The site on Mediator of RNA polymerase II transcription subunit 31 from Dothideomycetes posed a mixed chemical problem. Its largely helical surface presented leucines and aromatic rings interspersed with acidic and basic side chains, so a binder had to cover nonpolar patches while accommodating the charges beside them.

Target sequence: MADNSSNQQSEPEVPVTQKPEPKYGSKDPSQGSTRFELELEFVQCLGNGWYLNHLAGQKLLEKPDFVRYIDYLQYWKQPEYACYLSYPGPSLKALELLQQEKFRQDILKPDVLESFVTQMANAGKE

Starting minibinder, 64 residues: MDFDSLMERLEEKVKKSKNPFAKEIFSILKEMEKKGSSNSFAERFKNALFSLLLYLLEEEERRQ

In silico complex, binder last:
């Protein structure tokens, strides 16, 4: 008797691929890259001080909708999402700091930027 | 990624958007496309701005 159970299916891939909630990243079939992949790239870039300084130079960090986006992205702290980050220490620390208005205001200052860059290099080795 | 195609699709949504921040992000993306720079930092920054723009536009649509 042959066993035809070609096995299992679909495992729960990363949660974002089959989404549970409207606030999480989701696949966008019309884009060529998934929303998950774009959000992953954004979060990973936040740990790079030069990238973050560039965002600040465009005056993006002070916008209320940017702050809402940072709050939305906090879901990357959950283990099932953090496991996809190449450098979770710097990325998640940046997400935490960006919730603070003082940090968003200060990151344009050269000494603050330099301290951040050093802190991230020590925390993660990216 | 085919940025030209994505930019065209997003342009229509941005024109209809009432969110000035979404329009500002799109403007930055257009300037980066005009310069044609393609180093790895610029590409990552463009991807990050696309991610933010998509979020803003989808949130606006959801609030309708």
């Amino acid at each position: 008797m042959a066993d035809n159970s070609s096995n299992q299916q679909s495992e729960p891939e990363v949660p974002v691929t089959q989404k549970p909630e409207p606030k999480y990243g989701s696949k966008d079939p019309s884009q060529g890259s998934t929303r998950f992949e774009l959000e992953l790239e954004f979060v990973q870039c936040l740990g790079n001080g030069w990238y973050l300084n560039h965002l600040a130079g465009q005056k993006l960090l002070e916008k209320p909708d940017f702050v809402r986006y940072i709050d939305y992205l906090q879901y990357w702290k959950q283990p099932e999402y953090a496991c996809y980050l190449s450098y979770p220490g710097p990325s998640l620390k940046a997400l935490e700091l960006l919730q603070q208005e003082k940090f968003r205001q200060d990151i344009l200052k050269p000494d603050v930027l330099e301290s951040f860059v050093t802190q991230m290099a020590n925390a993660g080795k990216e | 990624m085919d940025f030209d195609s994505l930019m065209e699709r997003l342009e229509e949504k941005v024109k209809k958007s009432k969110n000035p921040f979404a329009k500002e992000i799109f403007s930055i993306l257009k300037e980066m496309e005009k310069k044609g720079s393609s180093n790895s930092f610029a590409e990552r920054f463009k991807n990050a701005l696309f991610s933010l723009l998509l979020y803003l536009l989808e949130e606006e649509e959801r609030r309708q």

All structures and binding changes described here were computed, and none was measured at the bench.

The starting binder made most of its contacts through its third helix. Its Phe41, Phe45 and Ala48 lay against the target's Tyr51, His54 and Phe42, respectively, and its Ser51, Leu52 and Tyr55 gathered around target Tyr69. Binder Arg44 and Glu58 formed salt bridges with target Glu41 and Arg35, while binder Asn19, in a loop, hydrogen-bonded to target Asp65. This design was the first incumbent.

The first candidate combined L52R and Y55W, and its predicted binding deteriorated sharply. Binder Leu52 had rested on target Tyr69, and binder Tyr55 on target Tyr69 and Tyr72, but the variant could not be placed reliably. Either a charge or a larger ring might have disrupted this aromatic patch.

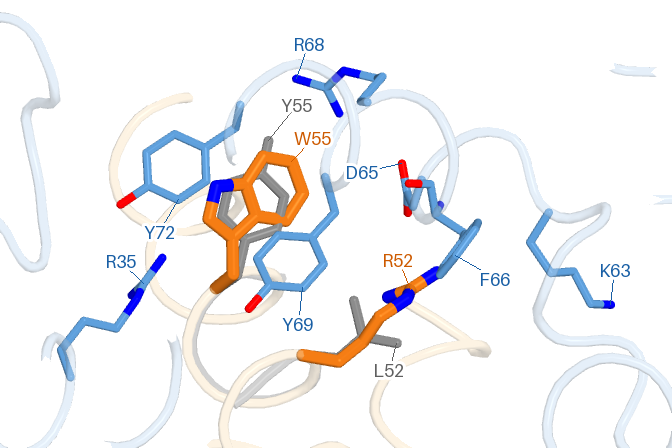
L52R and Y55W near target Phe66, Tyr69 and Tyr72, with old side chains in gray, new ones in orange and target residues in blue. Throughout, dashed lines are the polar contacts of just the one model drawn; the description keeps to bonds found in a majority of the models.

Between the incumbent and the S51N variant, the incumbent was by far the better predicted binder. The binder's serine had touched target Leu38 and hydrogen-bonded to target Tyr69. With asparagine, no trustworthy arrangement emerged, suggesting that the space was too tight for even a modestly larger polar group.

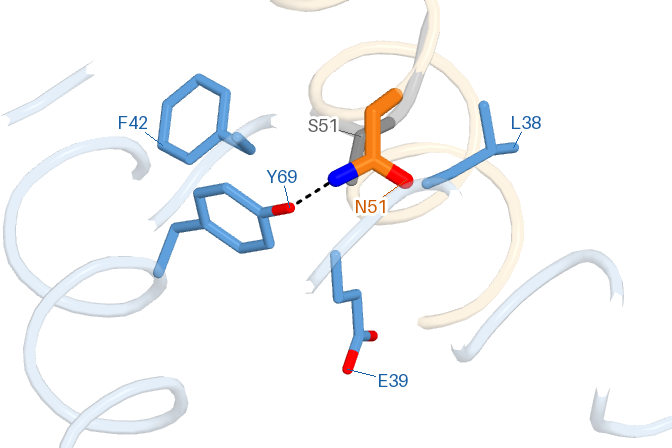
S51N beside target Leu38, Phe42 and Tyr69.

Following D4R and N47I, modelled binding was enhanced. Binder position 4, in the first helix, had no steady target contact before or after. Binder Asn47 had only grazed target Leu38 and Glu41, whereas isoleucine settled against target Glu41 and Phe42, a plausible gain in nonpolar burial. The binder also shifted, gaining a backbone hydrogen bond from Arg44 to target Tyr51 and losing its Glu24 salt bridge to target Lys63. Neither mutation could be credited alone, and both entered the incumbent.

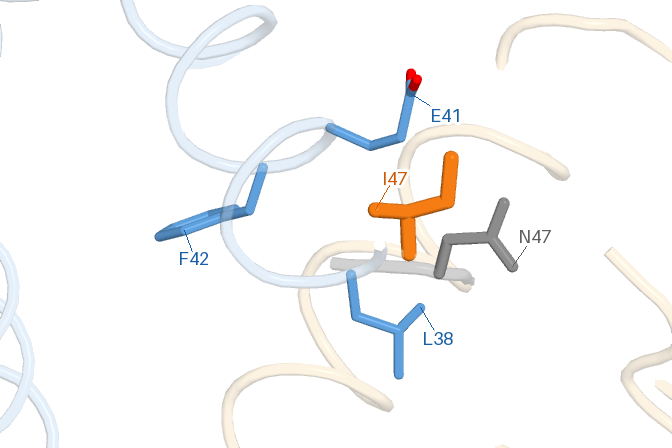
N47I beside target Leu38, Glu41 and Phe42.

Given K13R and L52F, predicted binding dropped. Binder Arg13 made a hydrogen bond to target Gln31 that the lysine had lacked. Binder Phe52 kept the leucine's contacts with target Phe66 and Tyr69 but traded target Leu60 for Asp65, and the binder's Asn19 lost its hydrogen bond to that aspartate.

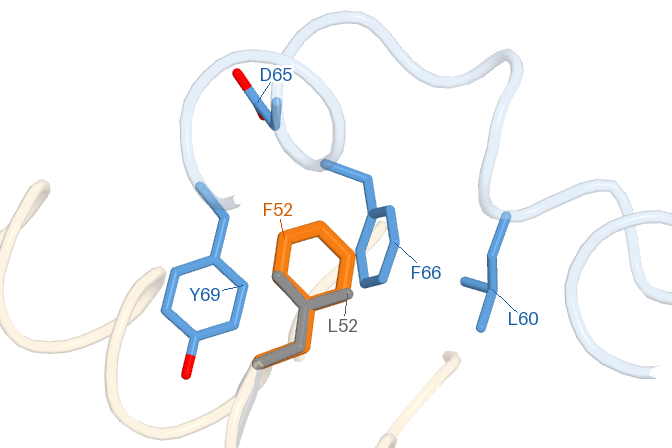
L52F among target Leu60, Asp65, Phe66 and Tyr69.

The predicted effect of L52F with L54Y was weaker binding. Binder Leu54 had touched only target Arg35, while tyrosine also reached target Thr34 and hydrogen-bonded to Gln31. However, binder Phe52 again pressed on target Asp65, and the bond from binder Asn19 again disappeared, casting suspicion on the shared mutation.

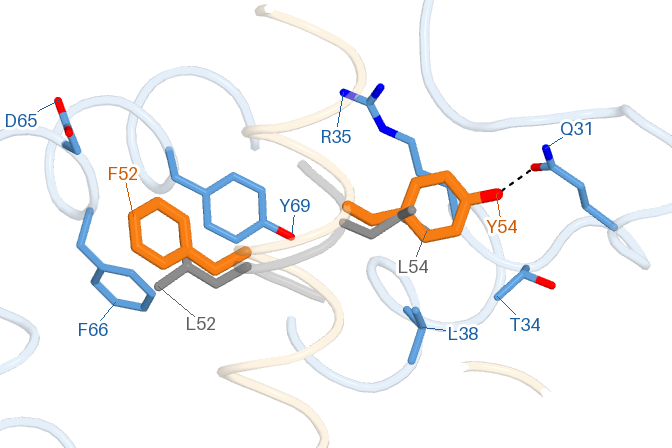
L52F and L54Y with target Gln31, Thr34, Arg35, Asp65, Phe66 and Tyr69.

For the candidate carrying E43I and L54Y, binding was predicted to improve. Binder position 43 stayed clear of the target with either side chain. Binder Tyr54 spread across target Thr34, Arg35 and Leu38, and in the binder's first helix Leu6 reached target Leu38 and Arg9 hydrogen-bonded to target Thr34. The ring's broader coverage was an attractive explanation, although removing the glutamate might also have mattered. Both mutations were carried forward.

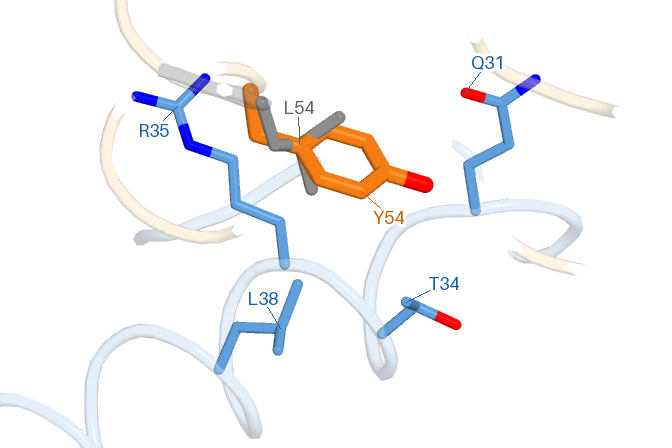
L54Y beside target Thr34, Arg35 and Leu38.

Between the incumbent and the variant with M1E and F45I, neither was clearly the better predicted binder. The binder's first residue lost its contact with target Leu38. Binder Phe45 had covered target His54, Leu55 and Gln58, while isoleucine touched target Tyr51 and His54. Salt bridges returned at binder Glu24 and Arg44 as several other contacts lapsed, perhaps balancing out. The incumbent stayed.

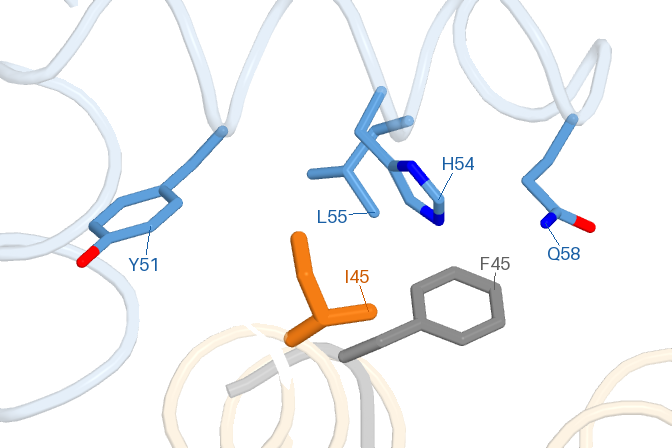
F45I near target Tyr51, His54, Leu55 and Gln58.

After K13Y and R44M, computed binding was reduced. Binder Tyr13 reached target Lys23 and Tyr24, where the lysine had made no steady contact, and binder Glu58 stopped packing against target Arg35. Binder Met44 preserved the arginine's contacts with target Cys45 and Tyr51, including the backbone hydrogen bond. Losing a positive charge near target Glu41 might have hurt, but the contacts gave no clear explanation.

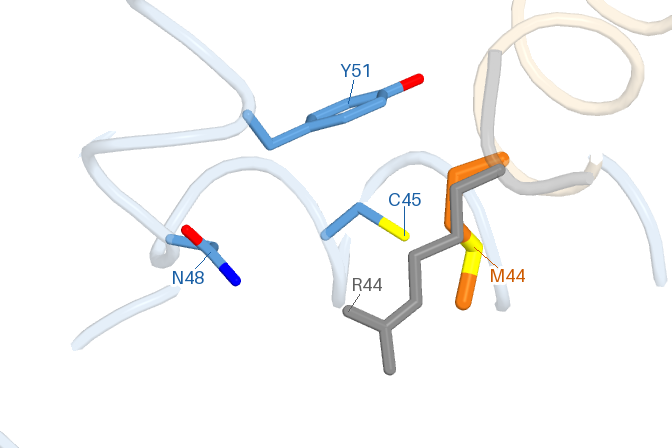
R44M beside target Cys45, Asn48 and Tyr51.

With L52F alone, predicted binding fell. The binder's phenylalanine retained target Phe66 and Tyr69 and added Asp65, while binder Asn19 and Leu56 both lost hold of that aspartate. The Asn19 hydrogen bond had now vanished in every candidate containing Phe52, suggesting that the ring crowded an acidic group better served by a polar partner.

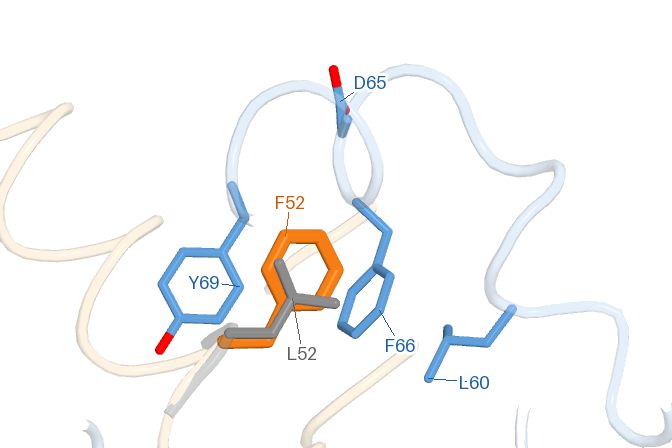
L52F with target Asp65, Phe66 and Tyr69.

The expected effect of F41M was stronger binding. Binder Phe41 had lain against target Trp50, Tyr51 and His54, and methionine kept only the latter two. A flexible thioether may have fitted between these rings more comfortably than a rigid phenyl group, though the contacts alone did not account for the gain. This candidate became the incumbent.

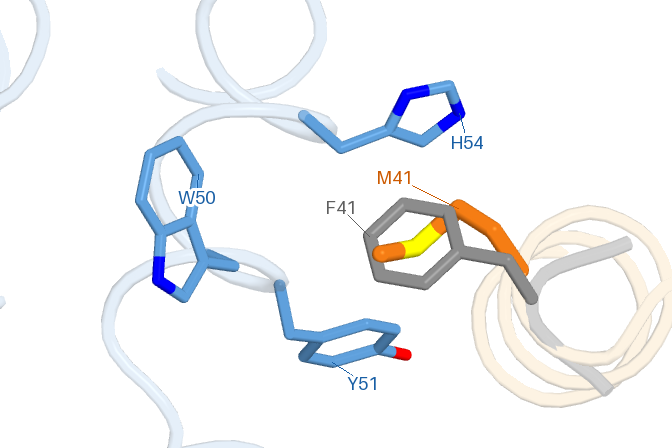
F41M beside target Trp50, Tyr51 and His54.

For the R9A variant, modelled binding persisted essentially unchanged. In the incumbent, binder Arg9 no longer held a steady target contact, and alanine made none either, so there was apparently little to lose. Binder Met1 picked up target Glu37 without evident benefit, and the mutation was not kept.

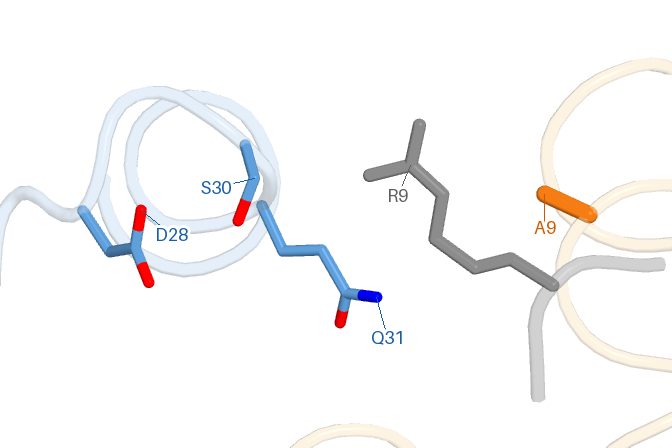
R9A with target Asp28, Ser30 and Gln31.

Set against the incumbent, the candidate with S5K and Y55F was predicted to bind about equally well. Binder position 5 remained off the interface. Binder Phe55 kept the tyrosine's packing against target Tyr69 and Tyr72 and added Arg68, suggesting that the ring mattered more than its hydroxyl. Neither mutation was adopted.

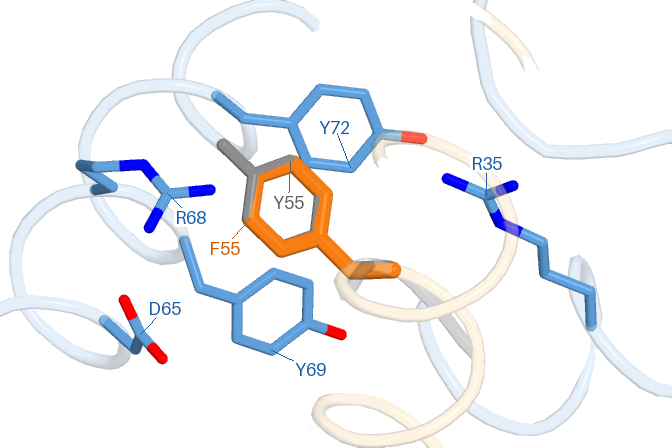
Y55F near target Arg68, Tyr69 and Tyr72.

Following F45Q, modelled binding was reduced. The binder's glutamine touched and hydrogen-bonded to target His54, but gave up the phenylalanine's contacts with target Leu55 and Gln58. Since isoleucine had been tolerated in an earlier pair despite losing those same contacts, the likelier problem was putting a polar amide in a nonpolar setting.

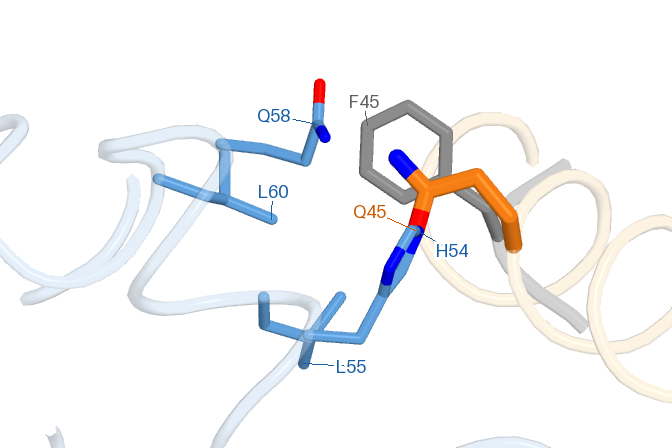
F45Q beside target His54, Leu55 and Gln58.

Given Y55F by itself, predicted binding stayed level. The binder's ring again met target Arg68, Tyr69 and Tyr72. Binder Glu59 gained a salt bridge to target Arg68, while binder Ser51 lost its backbone hydrogen bond to target Tyr69. The hydroxyl at position 55 appeared dispensable, but removing it offered no advantage, so the tyrosine stayed.

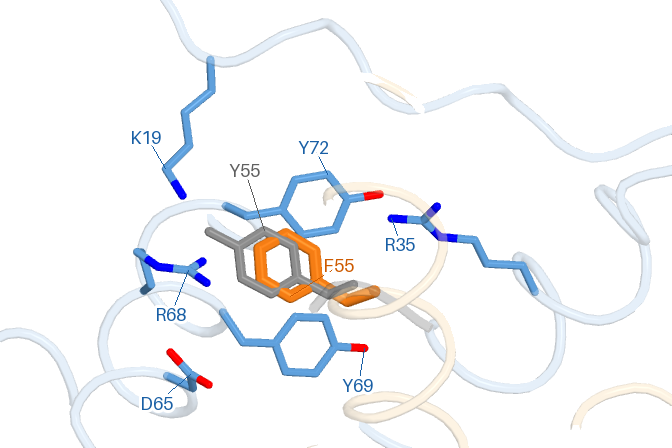
Y55F with target Asp65, Arg68, Tyr69 and Tyr72.

The computed effect of F45R with S51R was much weaker binding. The binder's phenylalanine had covered target His54, Leu55 and Gln58, and its serine had nestled against target Leu38 and Tyr69, hydrogen-bonding to the latter. The variant had no dependable placement. Both positions had already resisted other substitutions, so either long, charged side chain could have been responsible.

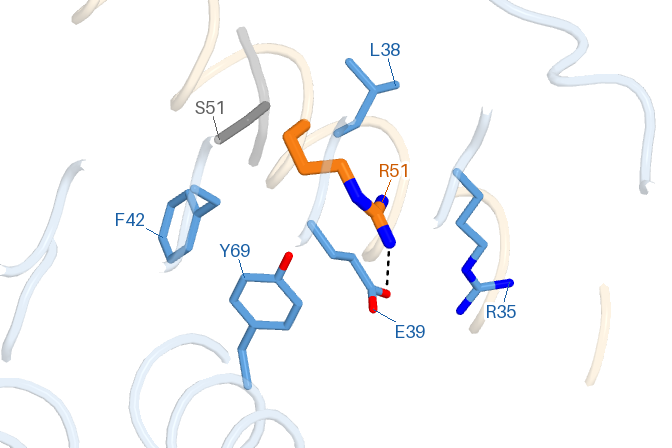
S51R near target Leu38, Glu39, Phe42 and Tyr69.

For the variant with F50L and L52E, binding was predicted to deteriorate severely. Binder Leu50 touched target Leu38 just as the phenylalanine had. Binder Glu52 remained against target Phe66 and Tyr69 and made a hydrogen bond to the Phe66 backbone. Burying a carboxylate among rings, close to target Asp65, plausibly cost more than that bond repaid, although the mutations were not tested separately.

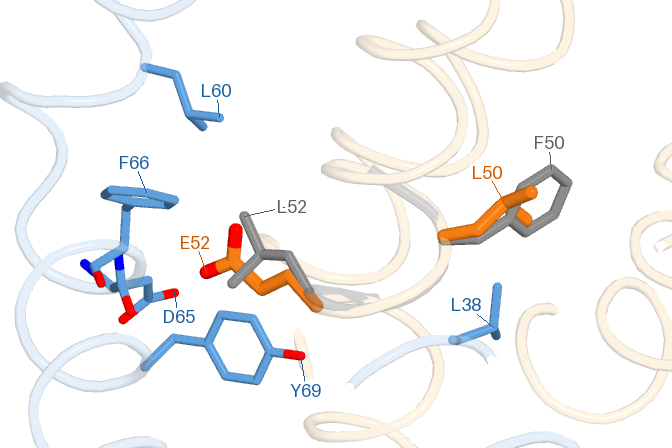
F50L and L52E with target Leu38, Asp65, Phe66 and Tyr69.

Between the incumbent and the candidate with R44W and F45Q, the incumbent was the better predicted binder. Binder Trp44 still lay against target Cys45 and Tyr51 but lacked the backbone hydrogen bond, and binder Gln45 again engaged only target His54. Because F45Q had been unfavorable alone, the tryptophan's own effect remained uncertain.

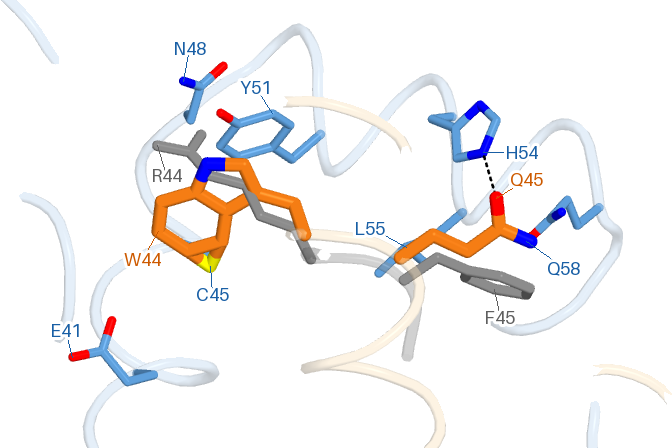
R44W and F45Q with target Cys45, Tyr51, His54 and Leu55.

After R44K and A48E, computed binding was greatly reduced. Binder Lys44 kept target Cys45 and Tyr51 and formed a salt bridge with target Glu41, but lost the backbone hydrogen bond. Binder Glu48 pressed on target Phe42 and Cys45, where alanine had touched only Phe42, and binder Ile47 and Leu52 lost target Phe42 and Phe66, respectively. A larger, charged group wedged into this nonpolar spot seemed the likelier cause, though neither mutation was isolated.

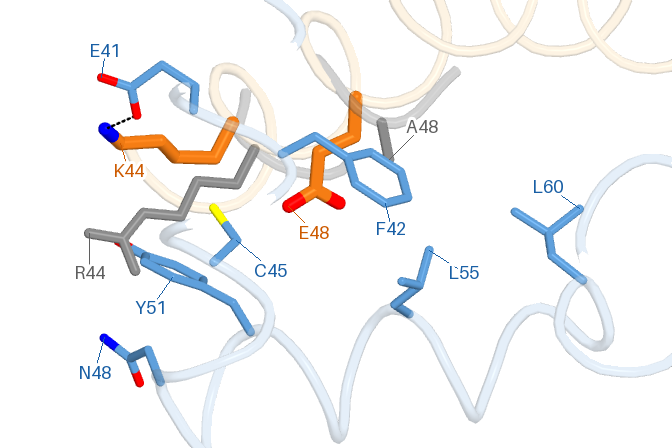
R44K and A48E near target Glu41, Phe42, Cys45 and Tyr51.

The best design overall carried D4R, F41M, E43I, N47I and L54Y. It was predicted to bind far better than the starting design, with a confidently modelled interface.

Final sequence: MDFRSLMERLEEKVKKSKNPFAKEIFSILKEMEKKGSSNSMAIRFKIALFSLLYYLLEEEERRQ

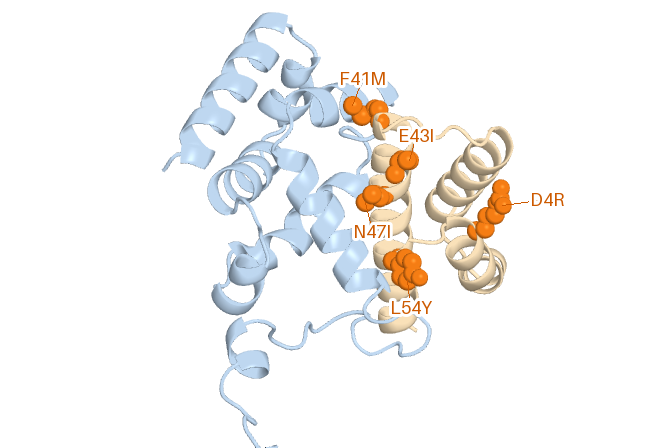
The final complex, with the target in pale blue, the binder in pale orange and side chains differing from the start as orange spheres.

The predictions favored a binder whose third helix laid mostly nonpolar side chains along the target. Methionine was preferred to phenylalanine at binder position 41, against target Tyr51 and His54, and position 45 suited phenylalanine or possibly isoleucine. Leucine fitted position 52, against target Phe66 and Tyr69, and either tyrosine or phenylalanine served at 55, beside target Tyr69 and Tyr72. Binder Ile47 on target Phe42 and binder Tyr54 across target Thr34, Arg35 and Leu38 both belonged to favorable pairs, though neither was tested alone. Small residues appeared best at binder positions 48 and 51, with the serine at 51 hydrogen-bonding to target Tyr69. Around this core, the best model retained binder Arg44 against target Tyr51, binder Asn19 bonded to target Asp65 and binder Glu58 paired with target Arg35.

The predictions argued against asparagine at binder position 51, phenylalanine at 52 and glutamine at 45. Every candidate that put a charge at 45, 48, 51 or 52 fared far worse, although each carried a second mutation. Extra contacts or hydrogen bonds were no guarantee of better predicted binding, which seemed to depend more on matching the size and polarity of each side chain to the surface it covered.